# Fitting an antibody to a Moraxellaceae nucleotidyltransferase domain

This site poses a problem of mixed chemistry. Oily side chains lie among charges and exposed backbone, so a binder must cover the nonpolar patches without stranding polar groups. The target is a nucleotidyltransferase domain-containing protein from Moraxellaceae, and the binder is an antibody Fv. All structures and binding effects here come from computation, not from laboratory measurement.

Target sequence: MHSLTISAQDLQVIRQILPKIGYRVCAFGSRTKDTAKPYSDLDLVIMSDEPISLAKLGEIKEAFAESDLTYKVDVSDWASLSEEFRQRIEPDLVKIGF

Starting Fv: VH: QVQLQESGPGLVKPSETLSLTCSVSGGSISDYYWTWIRQPPGKGLEWVGYITYFGVTEYNPSLKSRITISVAPSKNHFSLELTSMTAADTAVYYCARGKVGLSVEIDYWGQGTLVTVSS VL: DIVMTQSPVSLPVTPGEPASISCNSSQSLDFVKGYNQLDWYLQKPGQSPKLMIYLASTRYFGVPDRFSGSGSGTDFTLKISRVEAEDVGVYYCMQNDEPPLTFGPGTRVDIK

Computed backbone of the complex, before any changes:
Amino acid sequence: MHSLTISAQDLQVIRQILPKIGYRVCAFGSRTKDTAKPYSDLDLVIMSDEPISLAKLGEIKEAFAESDLTYKVDVSDWASLSEEFRQRIEPDLVKIGF
Amino acid sequence: QVQLQESGPGLVKPSETLSLTCSVSGGSISDYYWTWIRQPPGKGLEWVGYITYFGVTEYNPSLKSRITISVAPSKNHFSLELTSMTAADTAVYYCARGKVGLSVEIDYWGQGTLVTVSS
Amino acid sequence: DIVMTQSPVSLPVTPGEPASISCNSSQSLDFVKGYNQLDWYLQKPGQSPKLMIYLASTRYFGVPDRFSGSGSGTDFTLKISRVEAEDVGVYYCMQNDEPPLTFGPGTRVDIK
Repeated sequence: MHSLTISAQDLQVIRQILPKIGYRVCAFGSRTKDTAKPYSDLDLVIMSDEPISLAKLGEIKEAFAESDLTYKVDVSDWASLSEEFRQRIEPDLVKIGF
Repeated sequence: QVQLQESGPGLVKPSETLSLTCSVSGGSISDYYWTWIRQPPGKGLEWVGYITYFGVTEYNPSLKSRITISVAPSKNHFSLELTSMTAADTAVYYCARGKVGLSVEIDYWGQGTLVTVSS
Repeated sequence: DIVMTQSPVSLPVTPGEPASISCNSSQSLDFVKGYNQLDWYLQKPGQSPKLMIYLASTRYFGVPDRFSGSGSGTDFTLKISRVEAEDVGVYYCMQNDEPPLTFGPGTRVDIK
């Protein structure tokens, strides 16, 4: 099982954004597989049962873009992902904000 | 095999501070929720809080003002300080390891150490 | 905080017979569909608790298959298909959906 390669300072920034999202969130990708570089993207997925609106997704992306994080935050919607992609990332999922 | 072992005083005077240390052997201190849980004699389990390797903490709101949890990665230890002890704080204190992932199950527990607050 | 409840409080059992323990949460533990954030722990007399089931229904390594977990949302069940003497102890459910982590009050399983 994997680490979450995010500093305590950055996690605090993320935790201030999470309540505004209104959904549960997981990380995946390089920052959960010990392959991250300092400027690696943070890959987030919104853990939804039904597709979320484009307006809501835009609000979430904007909140991260306006934050003090120094790297890009890629945000996906779990319900909108293909089954193949979900199966591929599922072993790497890490709850964010826990 | 990962092993967790609590150490610290078994007797604490009222109003004083409890200080416990958990030693982690057979594994790295990184990449887990390093957790304290307590159990008053004859009663159920109460989560005290956790710390991550990176210093992120979560504390039980019922105890939050009295808790400090810290990690010493170079010693493979993490610690609990609980201030202003009263008889209500008498319990077996467990250190434990919470998984980091889609679920956060507690897969390894220490043996527990009884802490008695005597008046 | 998420409040956890369990029933029954005490469950006397006859070896070889089935047993069932209920756990309820004050809010849904369904983190995303199919991923219910509910664990079961067994504390045998004089021992530390041990993980039995996580994600509502996944048996932890080394746990006998006579133990099964089920349920979703707010209602969960732990079943023992044929109780053995070594199954005596207190069973706790615990939610790990959000901090603070909270345990049920426990169900004591004893031999009649």

Numbering is sequential along each chain. Binder residues are marked VH or VL, and all others belong to the target. Each round makes one or more swaps in the baseline, the best design so far.

## The VH loops and the target's N-terminus

Q: What does phenylalanine in place of VH Tyr53 do?

A: It is predicted to weaken binding severely. The variant has no reliable docked arrangement, and since the tyrosine makes no steady target contact, the contacts offer no explanation.

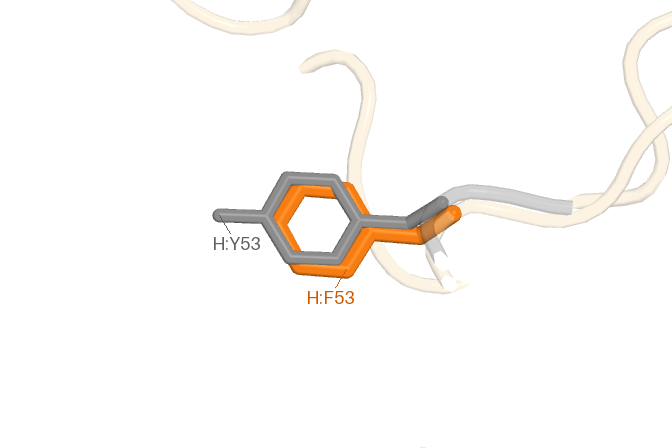
Phenylalanine in place of VH Tyr53, overlaid on the baseline pose with no target residue near enough to draw; close-ups show old side chains gray, new ones orange and target residues blue. Dashes in these pictures mark polar contacts in a single prediction; the text counts only contacts that most of the models share.

Q: And phenylalanine in place of VH Tyr53 together with arginine in place of VH Gly101?

A: The pair outperforms in silico and becomes the baseline. VH Arg101 keeps the glycine's backbone hydrogen bond with Lys95 and adds a bond to His2, while VH Phe53 just grazes Ser3. VH Asp31 gains bonds to the backbone of His2 and Ser3. Only the arginine distinguishes this round from the previous one, so its long polar reach probably makes the difference.

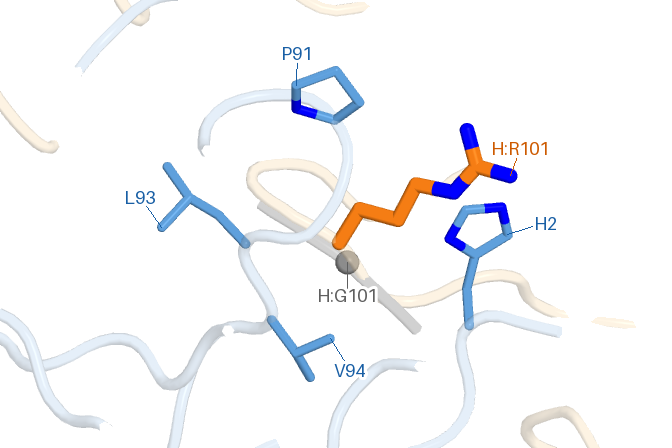
Arginine in place of VH Gly101, with target His2, Pro91, Leu93 and Val94.

Q: How about isoleucine in place of VH Asp31, histidine in place of VL Tyr35 and alanine in place of VL Pro99?

A: This is a poorer predicted binder. The isoleucine holds Ser3 through its backbone but lacks aspartate's polar side chain. The histidine still bonds to Glu90 but loses the packing on Trp78 and Glu90, and the alanine gives up Phe98. VL Lys33 also loses its backbone bond to Asp49. No single swap can be blamed.

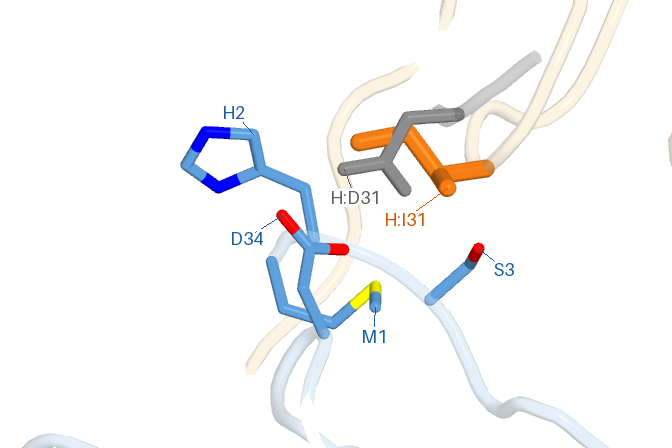
Isoleucine in place of VH Asp31, with target Met1, His2, Ser3 and Asp34.

## CDR-H2 and the helix bearing Arg15

Q: What follows from tryptophan in place of VH Glu58?

A: The swap is predicted to be highly damaging, leaving no trustworthy pose. Glutamate forms a salt bridge with Arg15, and a bulky neutral ring probably cannot replace that charge pairing.

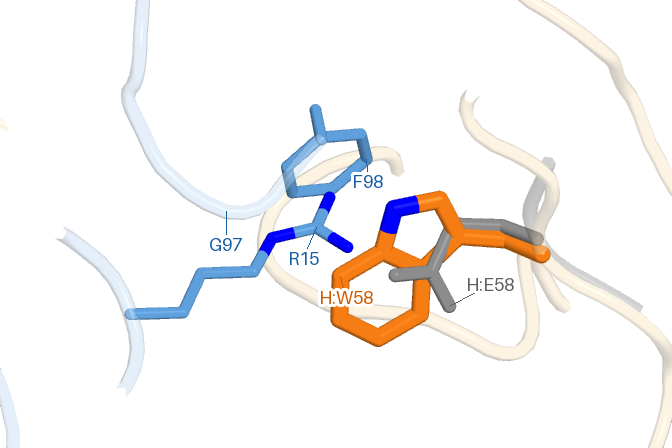
Tryptophan in place of VH Glu58, overlaid on the baseline pose, with target Arg15, Gly97 and Phe98.

Q: What about aspartate in place of VH Phe54 and tyrosine in place of VL Asn96?

A: Together they are predicted to be tolerated, with no clear gain, so the baseline stays. The phenylalanine lies against Leu4, Thr5 and Ile6, a stretch the aspartate only brushes. The tyrosine keeps a backbone bond to Lys95 but trades the side-chain bond for packing on Phe98. VH Arg101 adds bonds to the target backbone, so gains and losses may cancel.

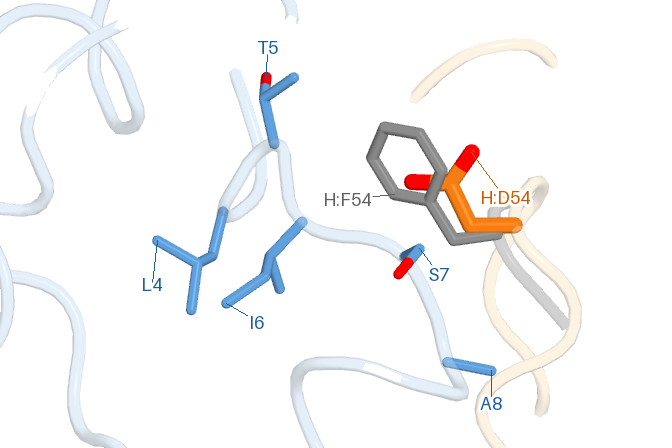
Aspartate in place of VH Phe54, with target Leu4, Thr5, Ile6, Ser7 and Ala8.

Q: Suppose aspartate in place of VH Phe54 comes with lysine in place of VH Tyr50 and leucine in place of VH Gly98?

A: The trio is predicted to strengthen binding and is carried forward. The aspartate now sits against Ala8 and Leu11 and forms a salt bridge with Arg15, while VH Phe53 gains Leu11. The lysine retains packing on Phe98 without tyrosine's hydrogen bond, and the leucine lightly meets Phe98. A closer fit to the helix may outweigh the bonds VH Asp31 loses, but the swaps share the credit.

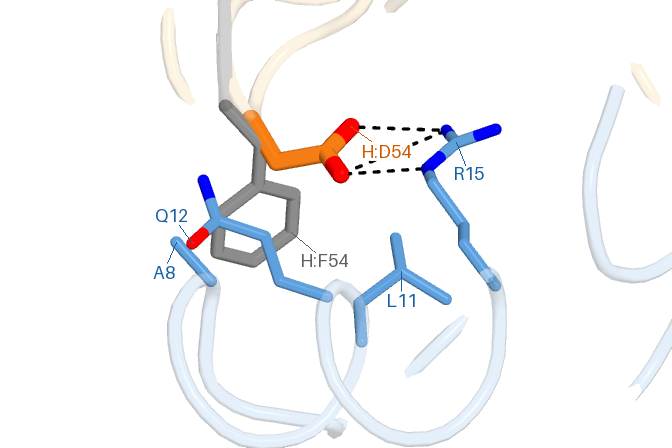
Aspartate in place of VH Phe54, the old binder overlaid on the new pose, with target Ala8, Leu11, Gln12 and Arg15.

## CDR-L1, CDR-H3 and the loops they face

Q: How does asparagine in place of VL Lys33 fare?

A: It underperforms badly in silico. The lysine's backbone bonds to Asp49, whereas the asparagine merely skims Trp78 and Arg86. Across the interface, VH Asp54 loses Arg15. Removing a positive charge near Asp49 may unsettle the loop and shift the whole binder.

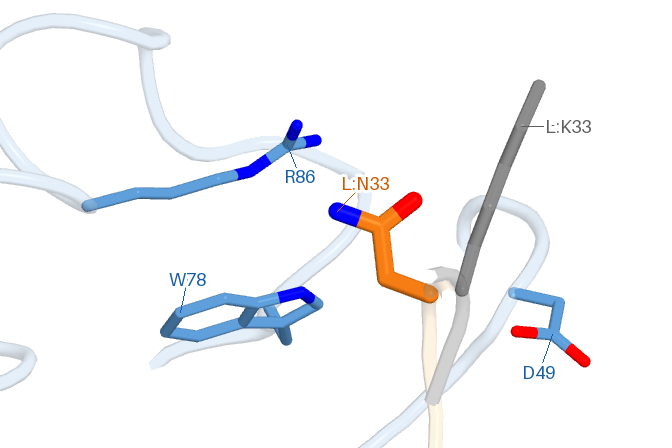
Asparagine in place of VL Lys33, with target Asp49, Trp78 and Arg86.

Q: What comes of tyrosine in place of VH Phe53 and isoleucine in place of VH Leu102?

A: Predicted binding is about unchanged, and neither swap is kept. Isoleucine reproduces leucine's packing and backbone bond with Leu93, suggesting that either branched side chain fits. The tyrosine exchanges Leu11 packing for a bond to the backbone of Leu4. VH Asp54 loses its salt bridge, so that bridge alone does not seem decisive.

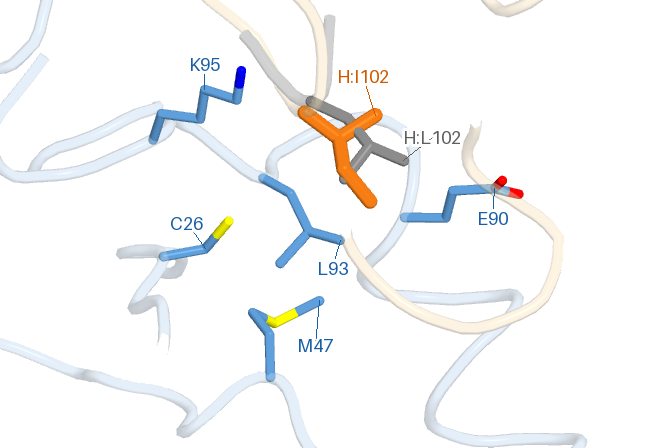
Isoleucine in place of VH Leu102, with target Cys26, Met47, Glu90, Leu93 and Lys95.

Q: What is the effect of glycine in place of VH Val104?

A: The result is a far poorer predicted binder. Valine rests against Phe98, while glycine has only a glancing contact with Lys95. The swap probably leaves a gap beside the ring and loosens the loop. VH Phe53 and VH Asp54 also lose contacts with the helix.

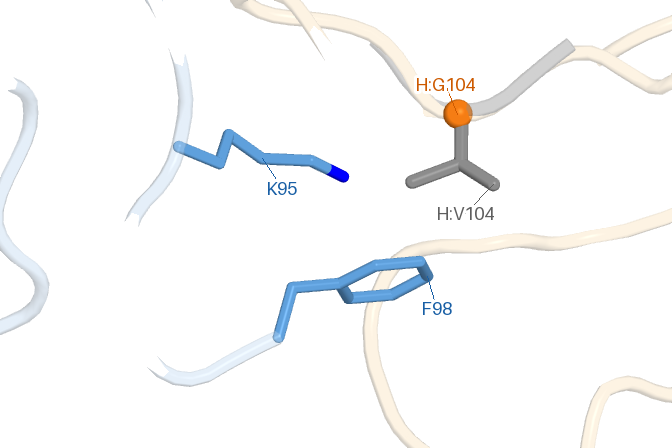
Glycine in place of VH Val104, with target Lys95 and Phe98.

Q: What happens with asparagine in place of VH Asp54 and arginine in place of VL Tyr35?

A: The pair is predicted to weaken binding. The neutral asparagine leaves Ala8, Leu11 and Arg15 for a bond to the backbone of Ile6, and VH Lys50 ends up near the like charge of Arg15. The arginine gains a salt bridge with Glu90 but gives up tyrosine's packing there and on Trp78. Either swap could be responsible.

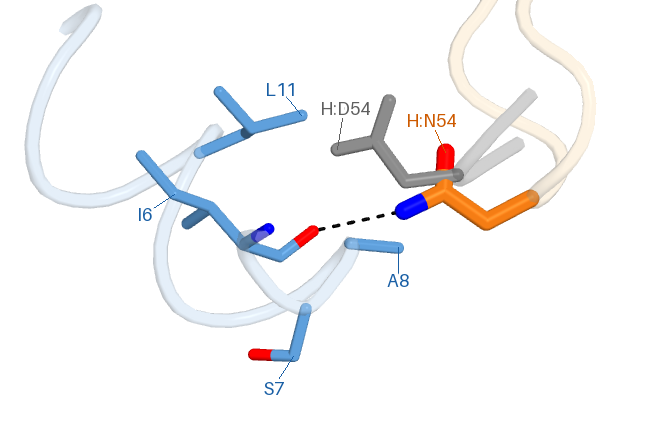
Asparagine in place of VH Asp54, the old binder overlaid on the new pose, with target Ile6, Ser7, Ala8 and Leu11.

Q: And histidine in place of VL Tyr35 by itself?

A: It underperforms in silico. Histidine touches and hydrogen-bonds to Glu90 but misses Trp78, and contacts from VH Phe53 and VH Asp54 to the helix lapse. Every replacement of this tyrosine loses Trp78, which suggests that the larger ring matters more than a polar link to Glu90.

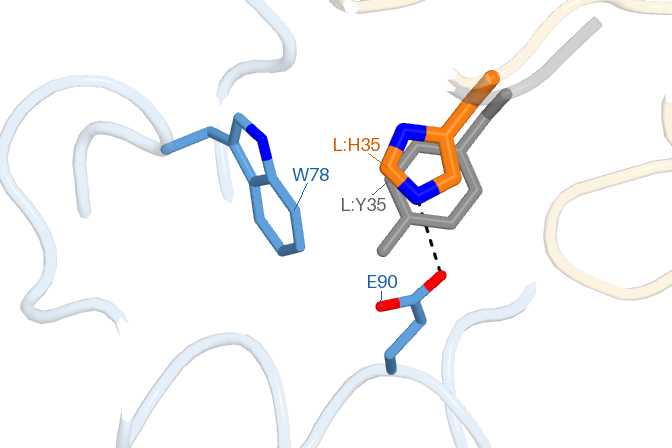
Histidine in place of VL Tyr35, with target Trp78 and Glu90.

## The Met47 patch and the N-terminal rim

Q: Where does isoleucine in place of VL Phe31 lead?

A: It yields a better predicted binder and a new baseline. Isoleucine keeps the packing on Arg24, Met47 and Lys95 and drops Cys26. No new contact explains the gain, though a more compact nonpolar side chain may sit more comfortably here.

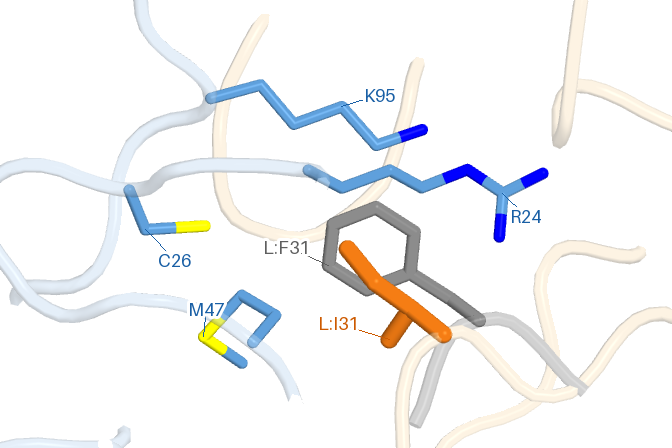
Isoleucine in place of VL Phe31, with target Arg24, Cys26, Met47 and Lys95.

Q: What does lysine in place of VH Arg97 change?

A: It is predicted to be advantageous and joins the baseline. The arginine only grazes Met1, and the lysine has no steady target contact. The benefit is probably indirect, as VH Tyr33 now reaches His2 and VH Arg101 both touches and bonds to Ser3.

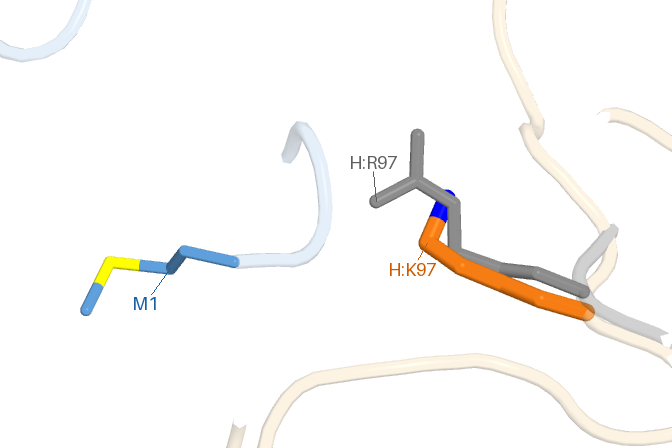
Lysine in place of VH Arg97, with target Met1.

Q: How do valine in place of VH Phe53, asparagine in place of VH Asp54 and glycine in place of VH Arg101 perform?

A: They underperform severely in silico, with no dependable pose. The swaps remove the ring against His2 and Leu11, the charge paired with Arg15, and the arginine side chain that reaches Ser3 and Pro91. Their separate costs are unknown.

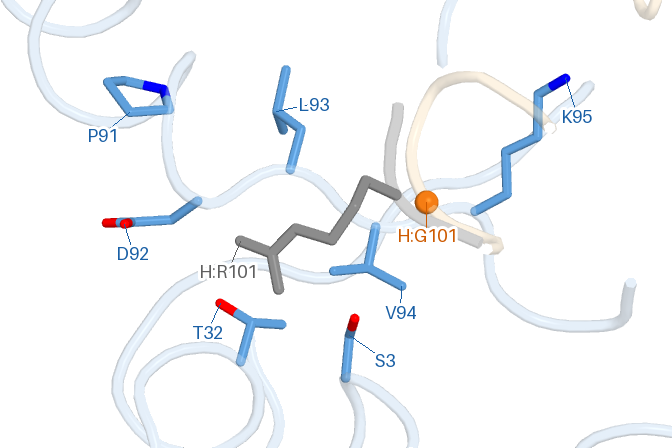
Glycine in place of VH Arg101, overlaid on the baseline pose, with target Ser3, Thr32 and Pro91 through Lys95.

Q: What about histidine in place of VL Val32?

A: It is predicted to weaken binding sharply. Valine nestles among Met47, Ser48, Asp49 and Trp78. Histidine adds hydrogen bonds to Ser48, Asp49 and Trp78, but VL Ile31 loses Met47 and VL Lys33 loses its bond to Asp49. The larger polar ring probably displaces its neighbours.

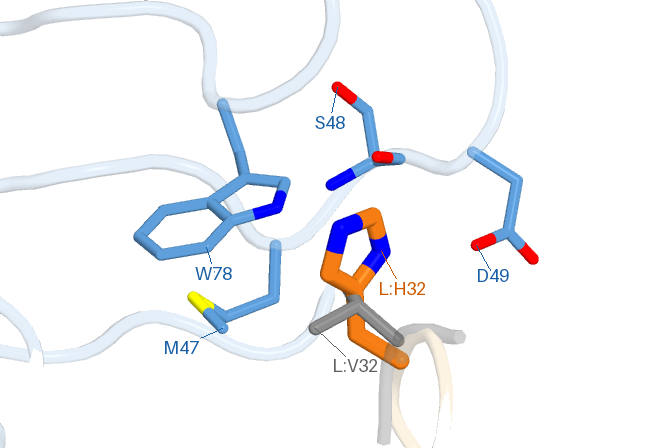
Histidine in place of VL Val32, with target Met47, Ser48, Asp49 and Trp78.

Q: What results from histidine in place of VH Tyr32 and arginine in place of VL Gln37?

A: The combination is predicted to be very damaging, and no convincing complex emerges. The tyrosine covers Met1 and bonds to its backbone, while the glutamine bonds to Lys95. Arginine may repel that lysine, but the swaps are not tested separately.

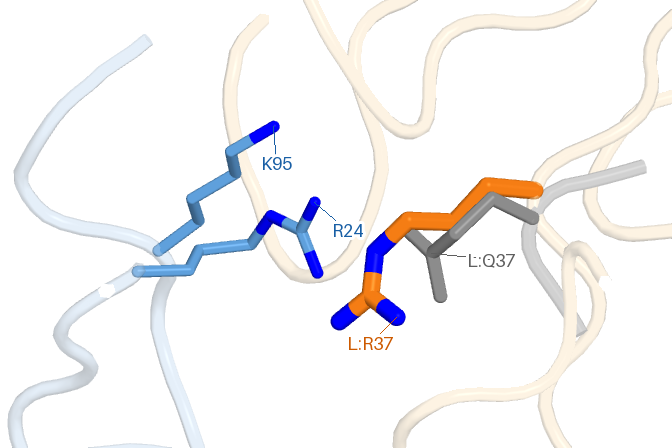
Arginine in place of VL Gln37, overlaid on the baseline pose, with target Arg24 and Lys95.

## What this target wants

The best design carries VH Lys50, VH Phe53, VH Asp54, VH Lys97, VH Leu98, VH Arg101 and VL Ile31. It is a far better predicted binder than the start, with a confidently modelled interface.

Final Fv: VH: QVQLQESGPGLVKPSETLSLTCSVSGGSISDYYWTWIRQPPGKGLEWVGKITFDGVTEYNPSLKSRITISVAPSKNHFSLELTSMTAADTAVYYCAKLKVRLSVEIDYWGQGTLVTVSS VL: DIVMTQSPVSLPVTPGEPASISCNSSQSLDIVKGYNQLDWYLQKPGQSPKLMIYLASTRYFGVPDRFSGSGSGTDFTLKISRVEAEDVGVYYCMQNDEPPLTFGPGTRVDIK

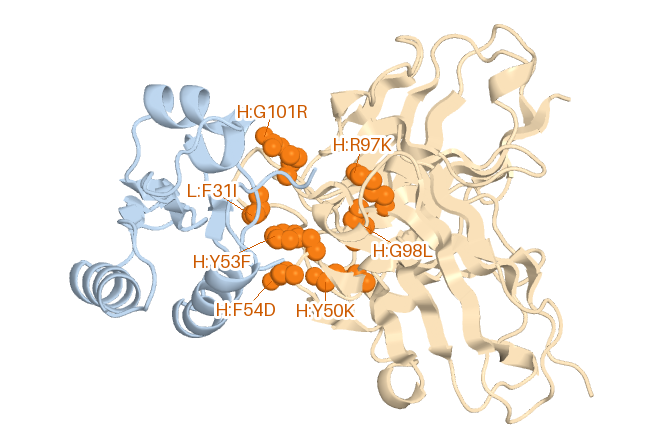
The final complex, with the target pale blue, the binder pale orange and the changed side chains as orange spheres.

The predictions favor nonpolar cover for target Phe98, notably from VH Val104, and backbone pairing from VH Arg101 and VH Leu102 to Lys95 and Leu93. They favor a long polar side chain at VH 101 reaching the N-terminus, with lysine at VH 97. Acidic residues suit the Arg15 side of VH, although the bridge from VH Asp54 comes and goes.

In VL, they favor compact nonpolar side chains at 31 and 32 against Met47, lysine at 33 near Asp49, and tyrosine at 35 spanning Trp78 and Glu90. They disfavor glycine at VH 104, tryptophan at VH 58, histidine at VL 32 or 35 and, less certainly, a positive charge facing Lys95. Above all, they warn against adding hydrogen bonds at the expense of an existing fit.